Side-chain changes in a nanobody modelled against a DUF977 family protein

The target is a DUF977 family protein from Enterobacteriaceae.

Target sequence: MEQSLKKRILKYIRIMQPVKLSTLLSDLNIDRESYYAATLFLRQERKIIQAGRFGIFAGDEAYMEWRAKHGRQINNNVP

Starting nanobody, numbered sequentially rather than by an antibody scheme: QVQLQESGGGLVQAGGSLRLSCAASGSISSADALGWYRQAPGKQREFVAISEDEGLTYAGSVKGRFTISRDNAKNTVYLQMNSLEPEDTAVYYCNVYDAPFNYWGQGTQVTVSA

Predicted complex (target, then binder):
């Protein structure tokens, strides 16, 4: 049987993004060691983006789309 | 673009200690995460220690023996490794993560002899 904690984590992030790590750990009932062990390659391949205070995203495209909207709101491109 | 250079590896007897350093070419104070990883011959790379805004996380095999730290003024990440075991033999890699960018060093060899 294929069961991958990384598949559970990635599916969760796709639905809940942006989401804080502490919230993810609580909702999935896993610890931080298990998260980091399972997601090493997903994080290395940018399939998971942990953007600090902005939360966790499922990939470059989701993060960059959010950042473009959030950056425009934050920057307000005001001369 | 951040360049990373690890140092401090070498040959040490079991029970000994080493301190690894990772010098960054730029500021690490705003990085989203700092980490150490390792890869033993014939094995996949594994995380060793990660520092991010919600805390510190260690792999179970090194918990209590290894400590990650940083000196922002020197733009340097450290890994203090105590009570070394032959199973700790690996190339150790520094990682600075500033979303979405991963920066990796070239690695430093740690060899622990029985």
């Amino acid at each position: 049987m294929e069961q991958s904690l990384k598949k559970r984590i990635l599916k969760y992030i796709r639905i809940m993004q942006p989401v804080k790590l502490s919230t993810l750990l609580s909702d999935l009932n896993i610890d931080r060691e298990s998260y980091y062990a399972a997601t090493l390659f997903l994080r290395q391949e940018r399939k998971i983006i942990q953007a600090g205070r902005f939360g966790i995203f499922a990939g470059d495209e989701a993060y960059m789309e959010w950042r473009a909207k959030h950056g425009r709101q934050i920057n307000n491109n005001v001369p | 673009q951040v360049q990373l250079q690890e140092s401090g590896g070498g040959l040490v007897q079991a029970g000994g200690s080493l301190r690894l350093s990772c010098a960054a070419s730029g500021s690490i104070s705003s990085a989203d995460a700092l980490g150490w990883y390792r890869q033993a011959p014939g094995k996949q790379r594994e995380f060793v220690a990660i520092s991010e805004d919600e805390g510190l996380t260690y792999a179970g095999s090194v918990k209590g023996r290894f400590t990650i730290s940083r000196d922002n003024a020197k733009n340097t990440v450290y890994l203090q490794m105590n009570s070394l075991e032959p199973e700790d033999t690996a190339v150790y890699y520094c990682n600075v993560y500033d979303a979405p960018f991963n920066y990796w060093g070239q690695g430093t060899q740690v060899t622990v002899s029985a």

All structures are computed, and every statement about binding is a prediction from a modelled interface, not a measurement.

Step 1. Benchmarked against the starting nanobody, which is the first baseline, the D53G/Y58N variant ranks far lower for predicted binding. Both changes lie in CDR2, where Asp53 only grazes target Lys20, Gly52 and Arg53, and Tyr58 grazes target Glu33. The variant has no reliable modelled placement on the target. Such faint contacts do not explain so large a loss, and the baseline is kept.

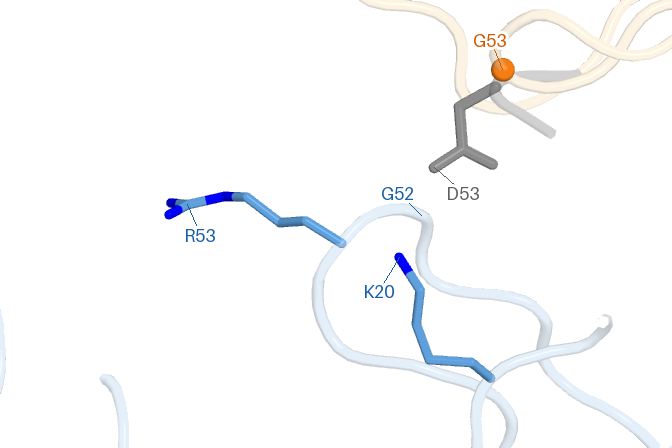
D53G near target Lys20, Gly52 and Arg53, with the variant laid onto the earlier pose; the old side chain is gray, the new one orange and target residues blue. Here and below, any dashes link polar atoms that lie close in one sampled model; the text counts only contacts that most of the models share.

Step 2. F101N/N102S is predicted to be favorable for binding. In CDR3, Phe101 only brushes Arg46 in a target loop, whereas Asn101 hydrogen-bonds to it. Asn102 gives up its hydrogen bond to the backbone of target Arg43, and Ser102 makes no persistent contact. A polar amide plausibly suits this arginine better than a phenyl ring does, although neither change is tested alone. Both are carried into the new baseline.

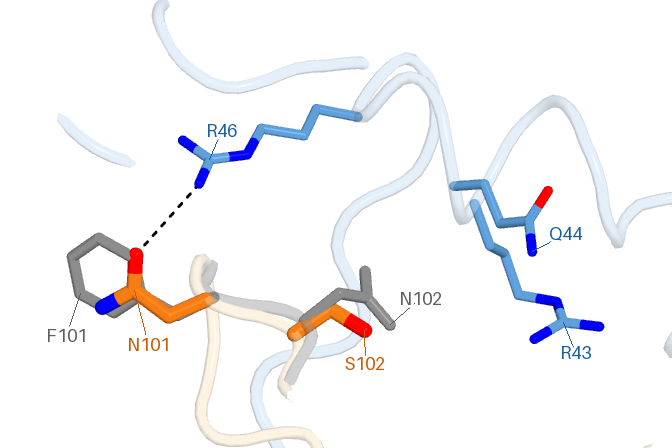
F101N/N102S beside target Arg43, Gln44 and Arg46.

Step 3. Once G55P/P100E is introduced, binding is expected to decrease sharply relative to the baseline. Gly55 in CDR2 lies at the edge of target Arg32, and Pro100 in CDR3 accepts a backbone hydrogen bond from target Arg46. The variant cannot be positioned with confidence. Adding a proline to one loop and removing one from another may distort either, and the pair is dropped.

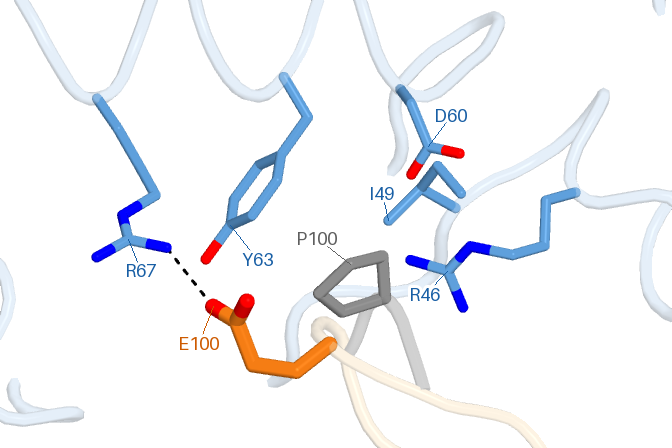
P100E among target Arg46, Ile49, Asp60, Tyr63 and Arg67.

Step 4. Against the baseline, the D32I/N101K variant ranks far lower for predicted binding. Asp32 in CDR1 rests against Ala51 on a target strand, and Asn101 in CDR3 hydrogen-bonds to target Arg46. No dependable complex emerges. Lys101 would bring a positive charge close to the arginine, and Ile32 cannot form side-chain hydrogen bonds, so either could contribute. Neither is retained.

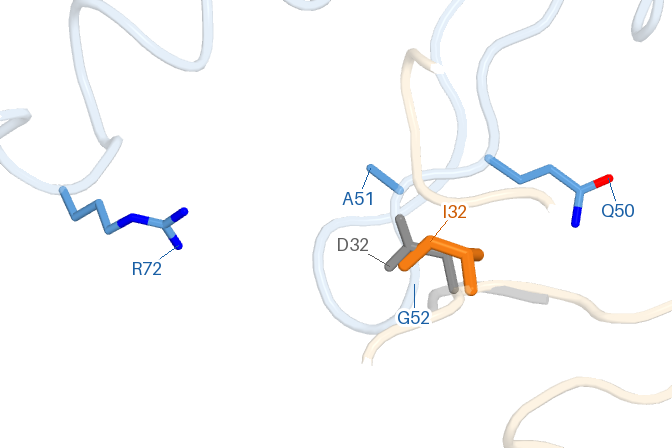
D32I near target Gln50, Ala51, Gly52 and Arg72.

Step 5. D32Y/Y97T is predicted to be unfavorable for binding. Tyr32 lies against target Gln50 and Gly52 instead of Ala51. In CDR3, Tyr97 both contacts target Gln50 and hydrogen-bonds to its backbone, but the shorter Thr97 hardly reaches it. Elsewhere, nanobody Glu54 gains a salt bridge to target Arg32 while losing its hold on target Leu21. The new contacts apparently fail to repay those lost, and the baseline stands.

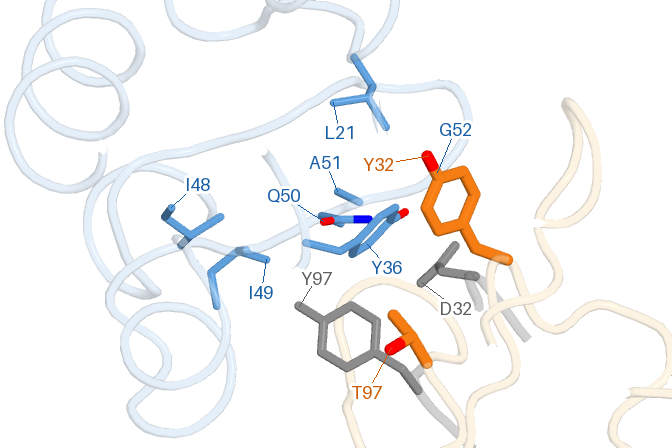
D32Y/Y97T with target Leu21, Tyr36 and the stretch from Ile48 to Gly52.

Step 6. With D32V/D53W, binding is expected to fall far below the baseline. Val32 keeps the contact with target Ala51 and adds Gly52. Trp53, replacing an aspartate that leans on target Gly52, extends to Arg53 and to Val78 and Pro79 at the target's C-terminus. The broader contact does not explain the loss. Removing acidic groups near a basic part of the target may matter more than the added hydrophobic surface. Both changes are discarded.

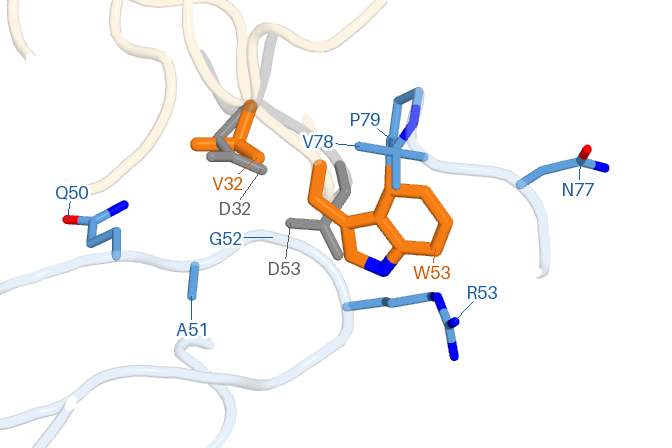
D32V/D53W beside target Gln50 to Arg53 and Asn77 to Pro79.

Step 7. Benchmarked against the baseline, the D32W/A59Y variant ranks far lower for predicted binding. Large aromatic residues replace Asp32, which sits against target Ala51, and CDR2 Ala59, which skims target Glu33. The resulting placement is too uncertain to give contacts. Crowding is conceivable, but the contribution of each ring is unknown, and the baseline is unchanged.

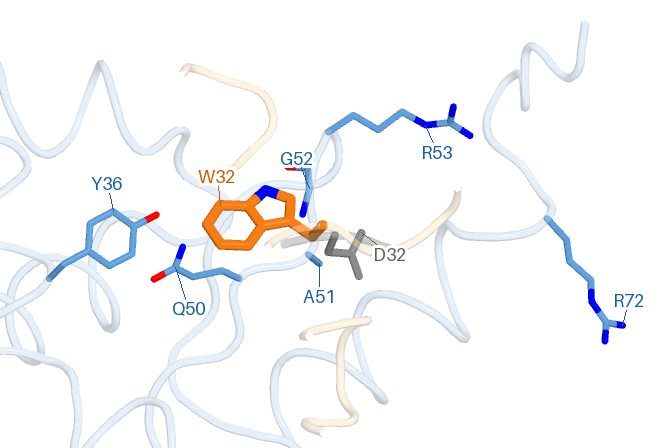
D32W near target Tyr36, Gln50 to Arg53, and Arg72.

Step 8. Y97Q/P100T is predicted to be strongly unfavorable for binding. Both changes fall in CDR3, where Tyr97 engages target Gln50 and the Pro100 backbone bonds to target Arg46. The model finds no convincing arrangement for the variant. As in step 3, the loop loses a proline that may hold its backbone ready for the arginine, although Gln97 could also be responsible. The pair is not kept.

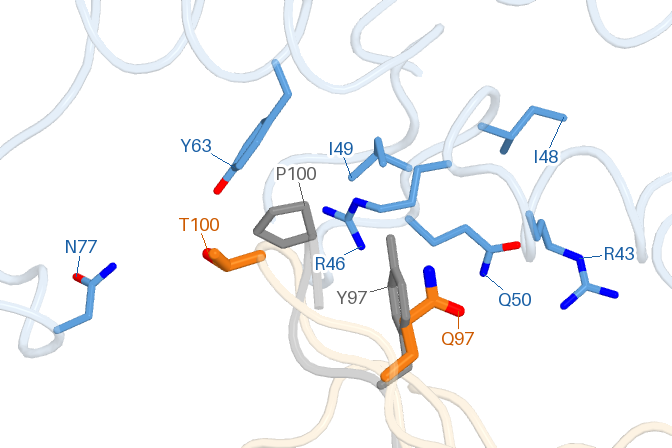
Y97Q/P100T among target Arg43, Arg46, Ile48 to Gln50, and Tyr63.

Step 9. Once L56T/A99L is introduced, binding is expected to decrease steeply from the baseline. Leu56 in CDR2 is marginal to target Arg32, while Ala99 in CDR3 sets its methyl group against target Ala51. The variant has no trustworthy docked position. Leucine may be too large for this close approach to the strand, though the effect of Thr56 cannot be separated. The baseline remains.

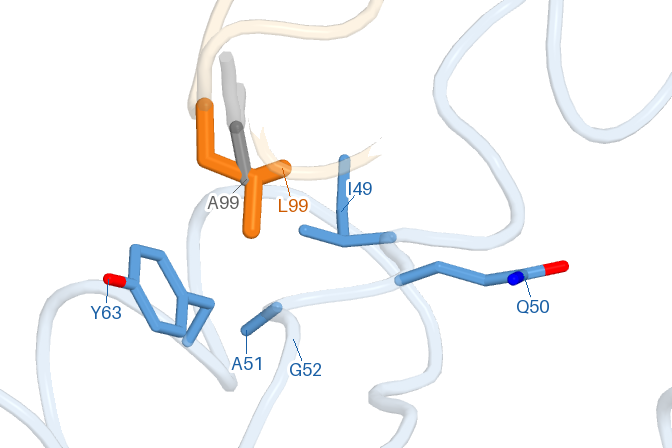
A99L beside target Ile49 to Gly52 and Tyr63.

Step 10. Compared with the baseline, the E54Y/P100G variant ranks far lower for predicted binding. Glu54 in CDR2 contacts target Lys20 and Leu21 and hydrogen-bonds to the Leu21 and Ser22 backbone and to Ser22 itself. A carboxylate is well suited to such a cluster of donors, and Tyr54 finds no lasting partner. The nanobody adopts a different pose, with Gly100 bonding backbone to backbone with target Arg72 in place of the Arg46 link. Neither change is adopted.

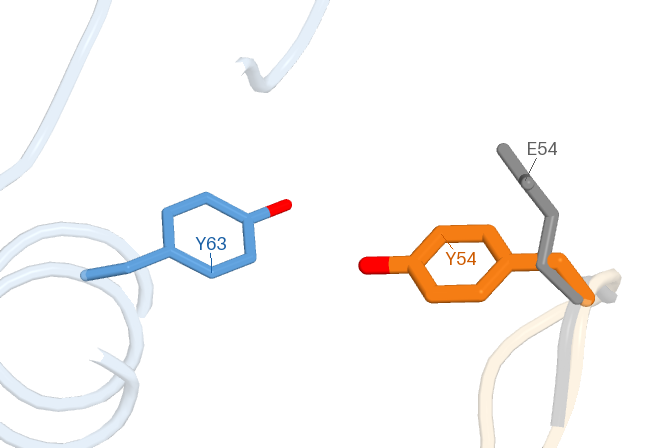
E54Y with target Tyr63, showing the old binder laid onto the new pose.

Step 11. D53S/T57M is predicted to be highly unfavorable for binding. In CDR2, Asp53 rests on target Gly52, and Thr57 nestles against the helical target residues Arg32 and Tyr36. No well-defined complex is obtained. Serine removes a negative charge, while methionine replaces a compact, hydroxyl-bearing side chain with a longer nonpolar one. Either could upset the loop's fit, and the baseline is retained.

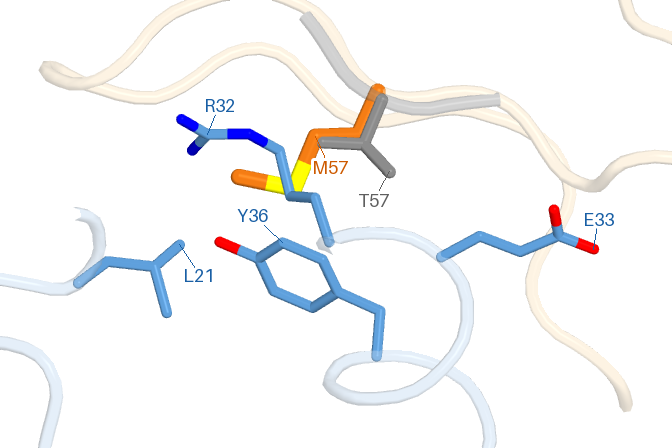
T57M near target Leu21, Arg32, Glu33 and Tyr36, with the variant laid onto the earlier pose.

Step 12. With E52D/Y97D, binding is expected to increase greatly relative to the baseline. Asp52 in CDR2 preserves the glutamate's salt bridge to target Arg32 and hydrogen bond to target Tyr36. Nanobody Thr57 and the Gly55 backbone also gain hydrogen bonds to that arginine. In CDR3, Asp97 trades the tyrosine's contacts with target Gln50 for a salt bridge to Arg46, which Asn101 no longer hydrogen-bonds. The shorter acid may seat CDR2 more snugly while the added acid complements Arg46, but their shares are unresolved. Both enter the new baseline.

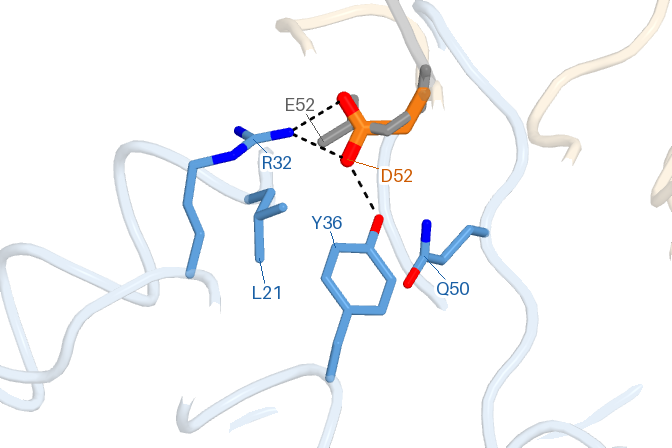
E52D with target Leu21, Arg32, Tyr36 and Gln50.

Step 13. Benchmarked against this baseline, the D52Q/N101G variant ranks far lower for predicted binding. Asp52 pairs with target Arg32 and Tyr36, whereas Asn101 now only brushes target Arg46. The variant's position cannot be established. Neutral glutamine cannot preserve the salt bridge, which is a plausible cause, although glycine may also loosen CDR3. Both changes are set aside.

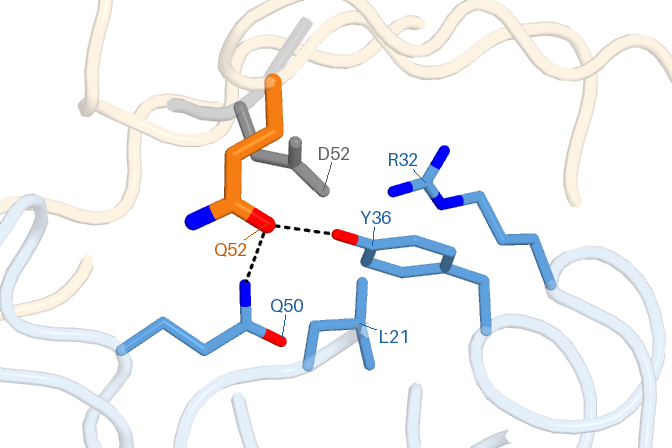
D52Q with target Leu21, Arg32, Tyr36 and Gln50.

Step 14. D32N/A99S is predicted to be strongly unfavorable for binding. In the baseline, Asp32 contacts target Ala51 and hydrogen-bonds to the Gly52 backbone, and Ala99 touches target Ala51 and Tyr63. Asn32 and Ser99 both bond to the target Gln50 backbone instead, and the Tyr63 contact disappears. Nanobody Asp53 also loses a salt bridge to target Lys20, and Glu54 its bond to the Leu21 backbone. These modest substitutions seem to shift the neighboring CDR2 contacts, and they are not kept.

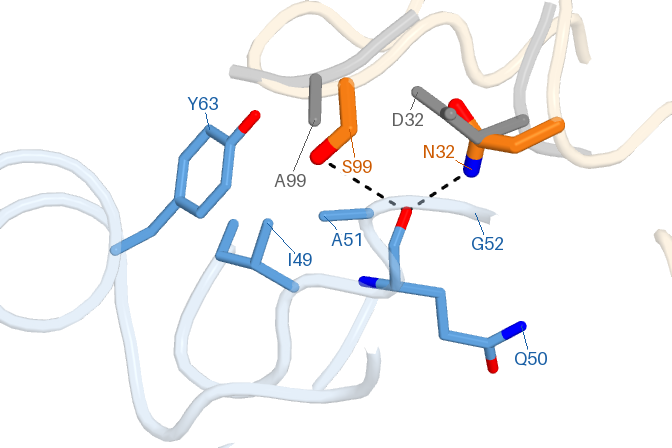
D32N/A99S beside target Ile49 to Gly52 and Tyr63.

Step 15. Once D32Y/D52E is introduced, binding is expected to drop far below the baseline. Tyr32 still covers target Ala51 and Gly52 but lacks the aspartate's hydrogen bond to the Gly52 backbone. The restored Glu52 keeps the links to target Arg32 and Tyr36, yet nanobody Asp53 and Glu54 both disengage from target Lys20. Retaining the charge at position 52 is therefore insufficient in this pairing, and the baseline stands.

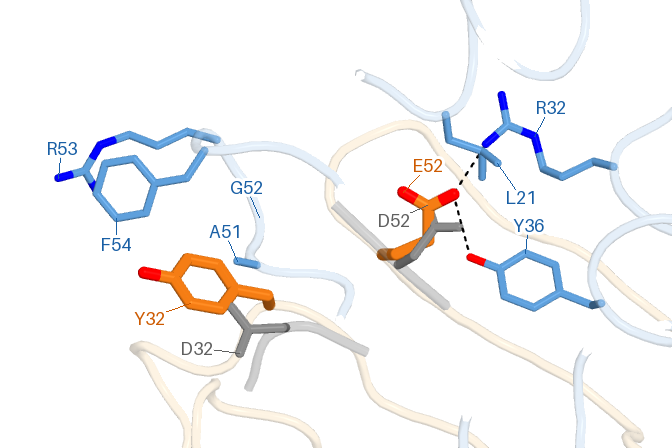
D32Y/D52E with target Leu21, Arg32, Tyr36 and Ala51 to Phe54.

Step 16. Against the baseline, the D53S/S102D variant ranks far lower for predicted binding. Asp53 forms a salt bridge with target Lys20 and touches Gly52, while Ser102 now lies against target Arg46. The variant yields no credible pose, even though it offers that arginine another acid. Losing Asp53 is a possible cause, consistent with steps 1, 6 and 11, but it is never tested alone. The pair is dropped.

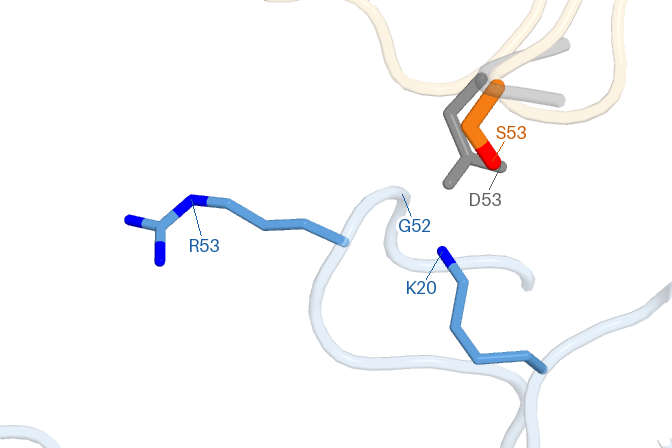
D53S near target Lys20, Gly52 and Arg53, with the variant laid onto the earlier pose.

Step 17. D52N/Y58D is predicted to be highly unfavorable for binding. Asn52 keeps the hydrogen bond to target Tyr36 but loses the salt bridge to Arg32, and Asp58, like the tyrosine, only skims target Glu33. The backbones of nanobody Glu54 and Leu56 gain bonds to target Arg32, while CDR2 loses its contacts with Lys20. Since asparagine matches aspartate in size, the missing charge is a likely factor, though Asp58 may also repel Glu33. The baseline is kept.

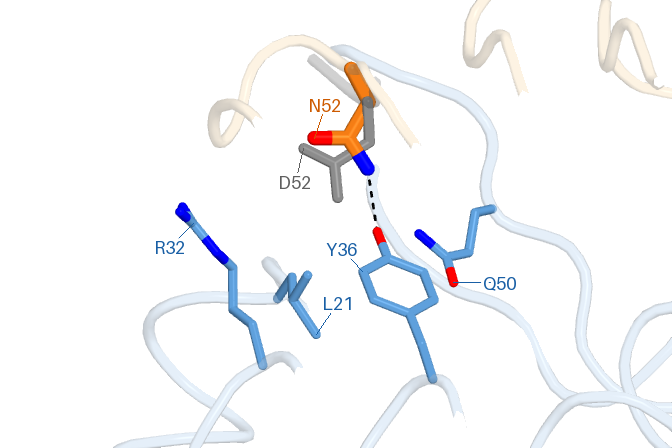
D52N with target Leu21, Arg32, Tyr36 and Gln50.

Step 18. With D32S/A99F, binding is expected to decrease sharply relative to the baseline. Serine removes the carboxylate that bonds to the target Gly52 backbone, and phenylalanine puts a ring where Ala99 fits against target Ala51 and Tyr63. The modelled placement is unreliable. Together with Leu99 and Ser99, this suggests that the site prefers a small nonpolar residue, although each is accompanied by another change. Neither substitution is retained.

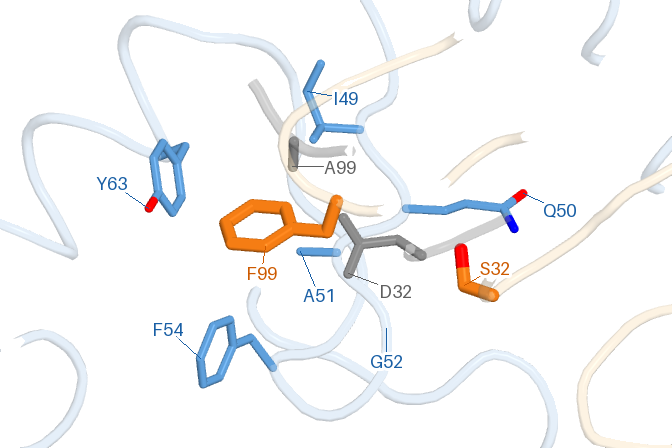
D32S/A99F among target Ile49 to Gly52, Phe54 and Tyr63.

Step 19. Benchmarked against the baseline, the D53P/E54D variant ranks far lower for predicted binding. Pro53 forfeits the salt bridge to target Lys20 and has no steady partner. Asp54 only grazes target Leu21, Ser22 and Arg32, without the glutamate's hydrogen bonds to Leu21 and Ser22. The shorter acid may fail to reach these donors, or the adjacent proline may turn it away. The baseline is unchanged.

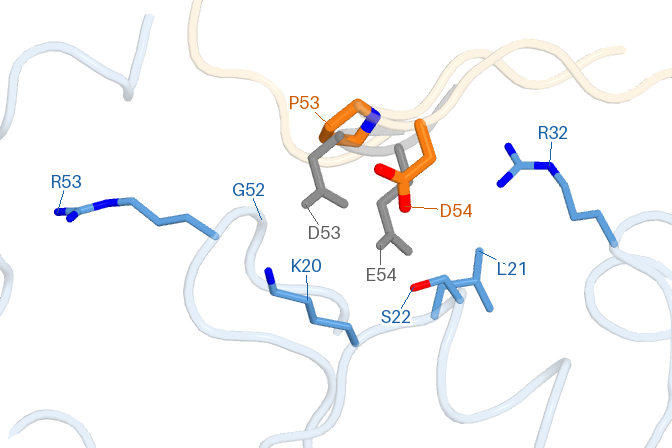
D53P/E54D beside target Lys20 to Ser22, Arg32, Gly52 and Arg53.

The best design overall is the step 12 baseline, E52D/Y97D/F101N/N102S. Its modelled interface is confident, and its predicted binding ranks far above that of the starting nanobody.

Final sequence: QVQLQESGGGLVQAGGSLRLSCAASGSISSADALGWYRQAPGKQREFVAISDDEGLTYAGSVKGRFTISRDNAKNTVYLQMNSLEPEDTAVYYCNVDDAPNSYWGQGTQVTVSA

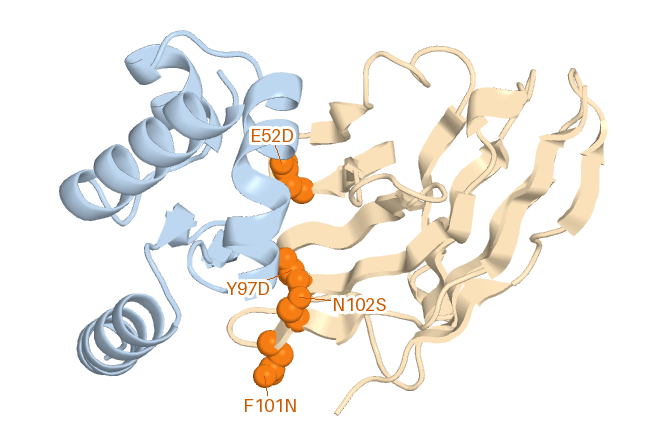
The whole final complex, with the target pale blue, the binder pale orange and side chains that differ from the start as orange spheres.

The predictions favor a binder that meets this target's basic residues with well-placed acids. Nanobody Asp52 pairs with target Arg32 and hydrogen-bonds to Tyr36, Asp53 pairs with Lys20, and Asp97 pairs with Arg46. Length appears to matter as well as charge, with aspartate preferred at position 52 and glutamate at 54, where it reaches target Leu21 and Ser22. Nanobody Gly55 and Thr57 complete the hydrogen bonding around target Arg32.

Along the target strand, the models favor Asp32 for the Gly52 backbone and a small, nonpolar Ala99 against Ala51 and Tyr63. Nanobody Pro100 bonds through its backbone to target Arg46 and contacts Tyr63 and Met64, followed by the small polar Asn101 and Ser102. The target helix from Glu33 to Arg43 is met by nanobody Tyr37, Gln44, Phe47, Ile50 and Gly60, which are never varied.

The predictions disfavor replacing the acids at binder positions 32, 52, 53 and 54 with neutral residues, adding bulk at 32, 57 or 99, and removing Pro100. Because all changes come in pairs, these preferences are inferred from recurring patterns rather than isolated effects.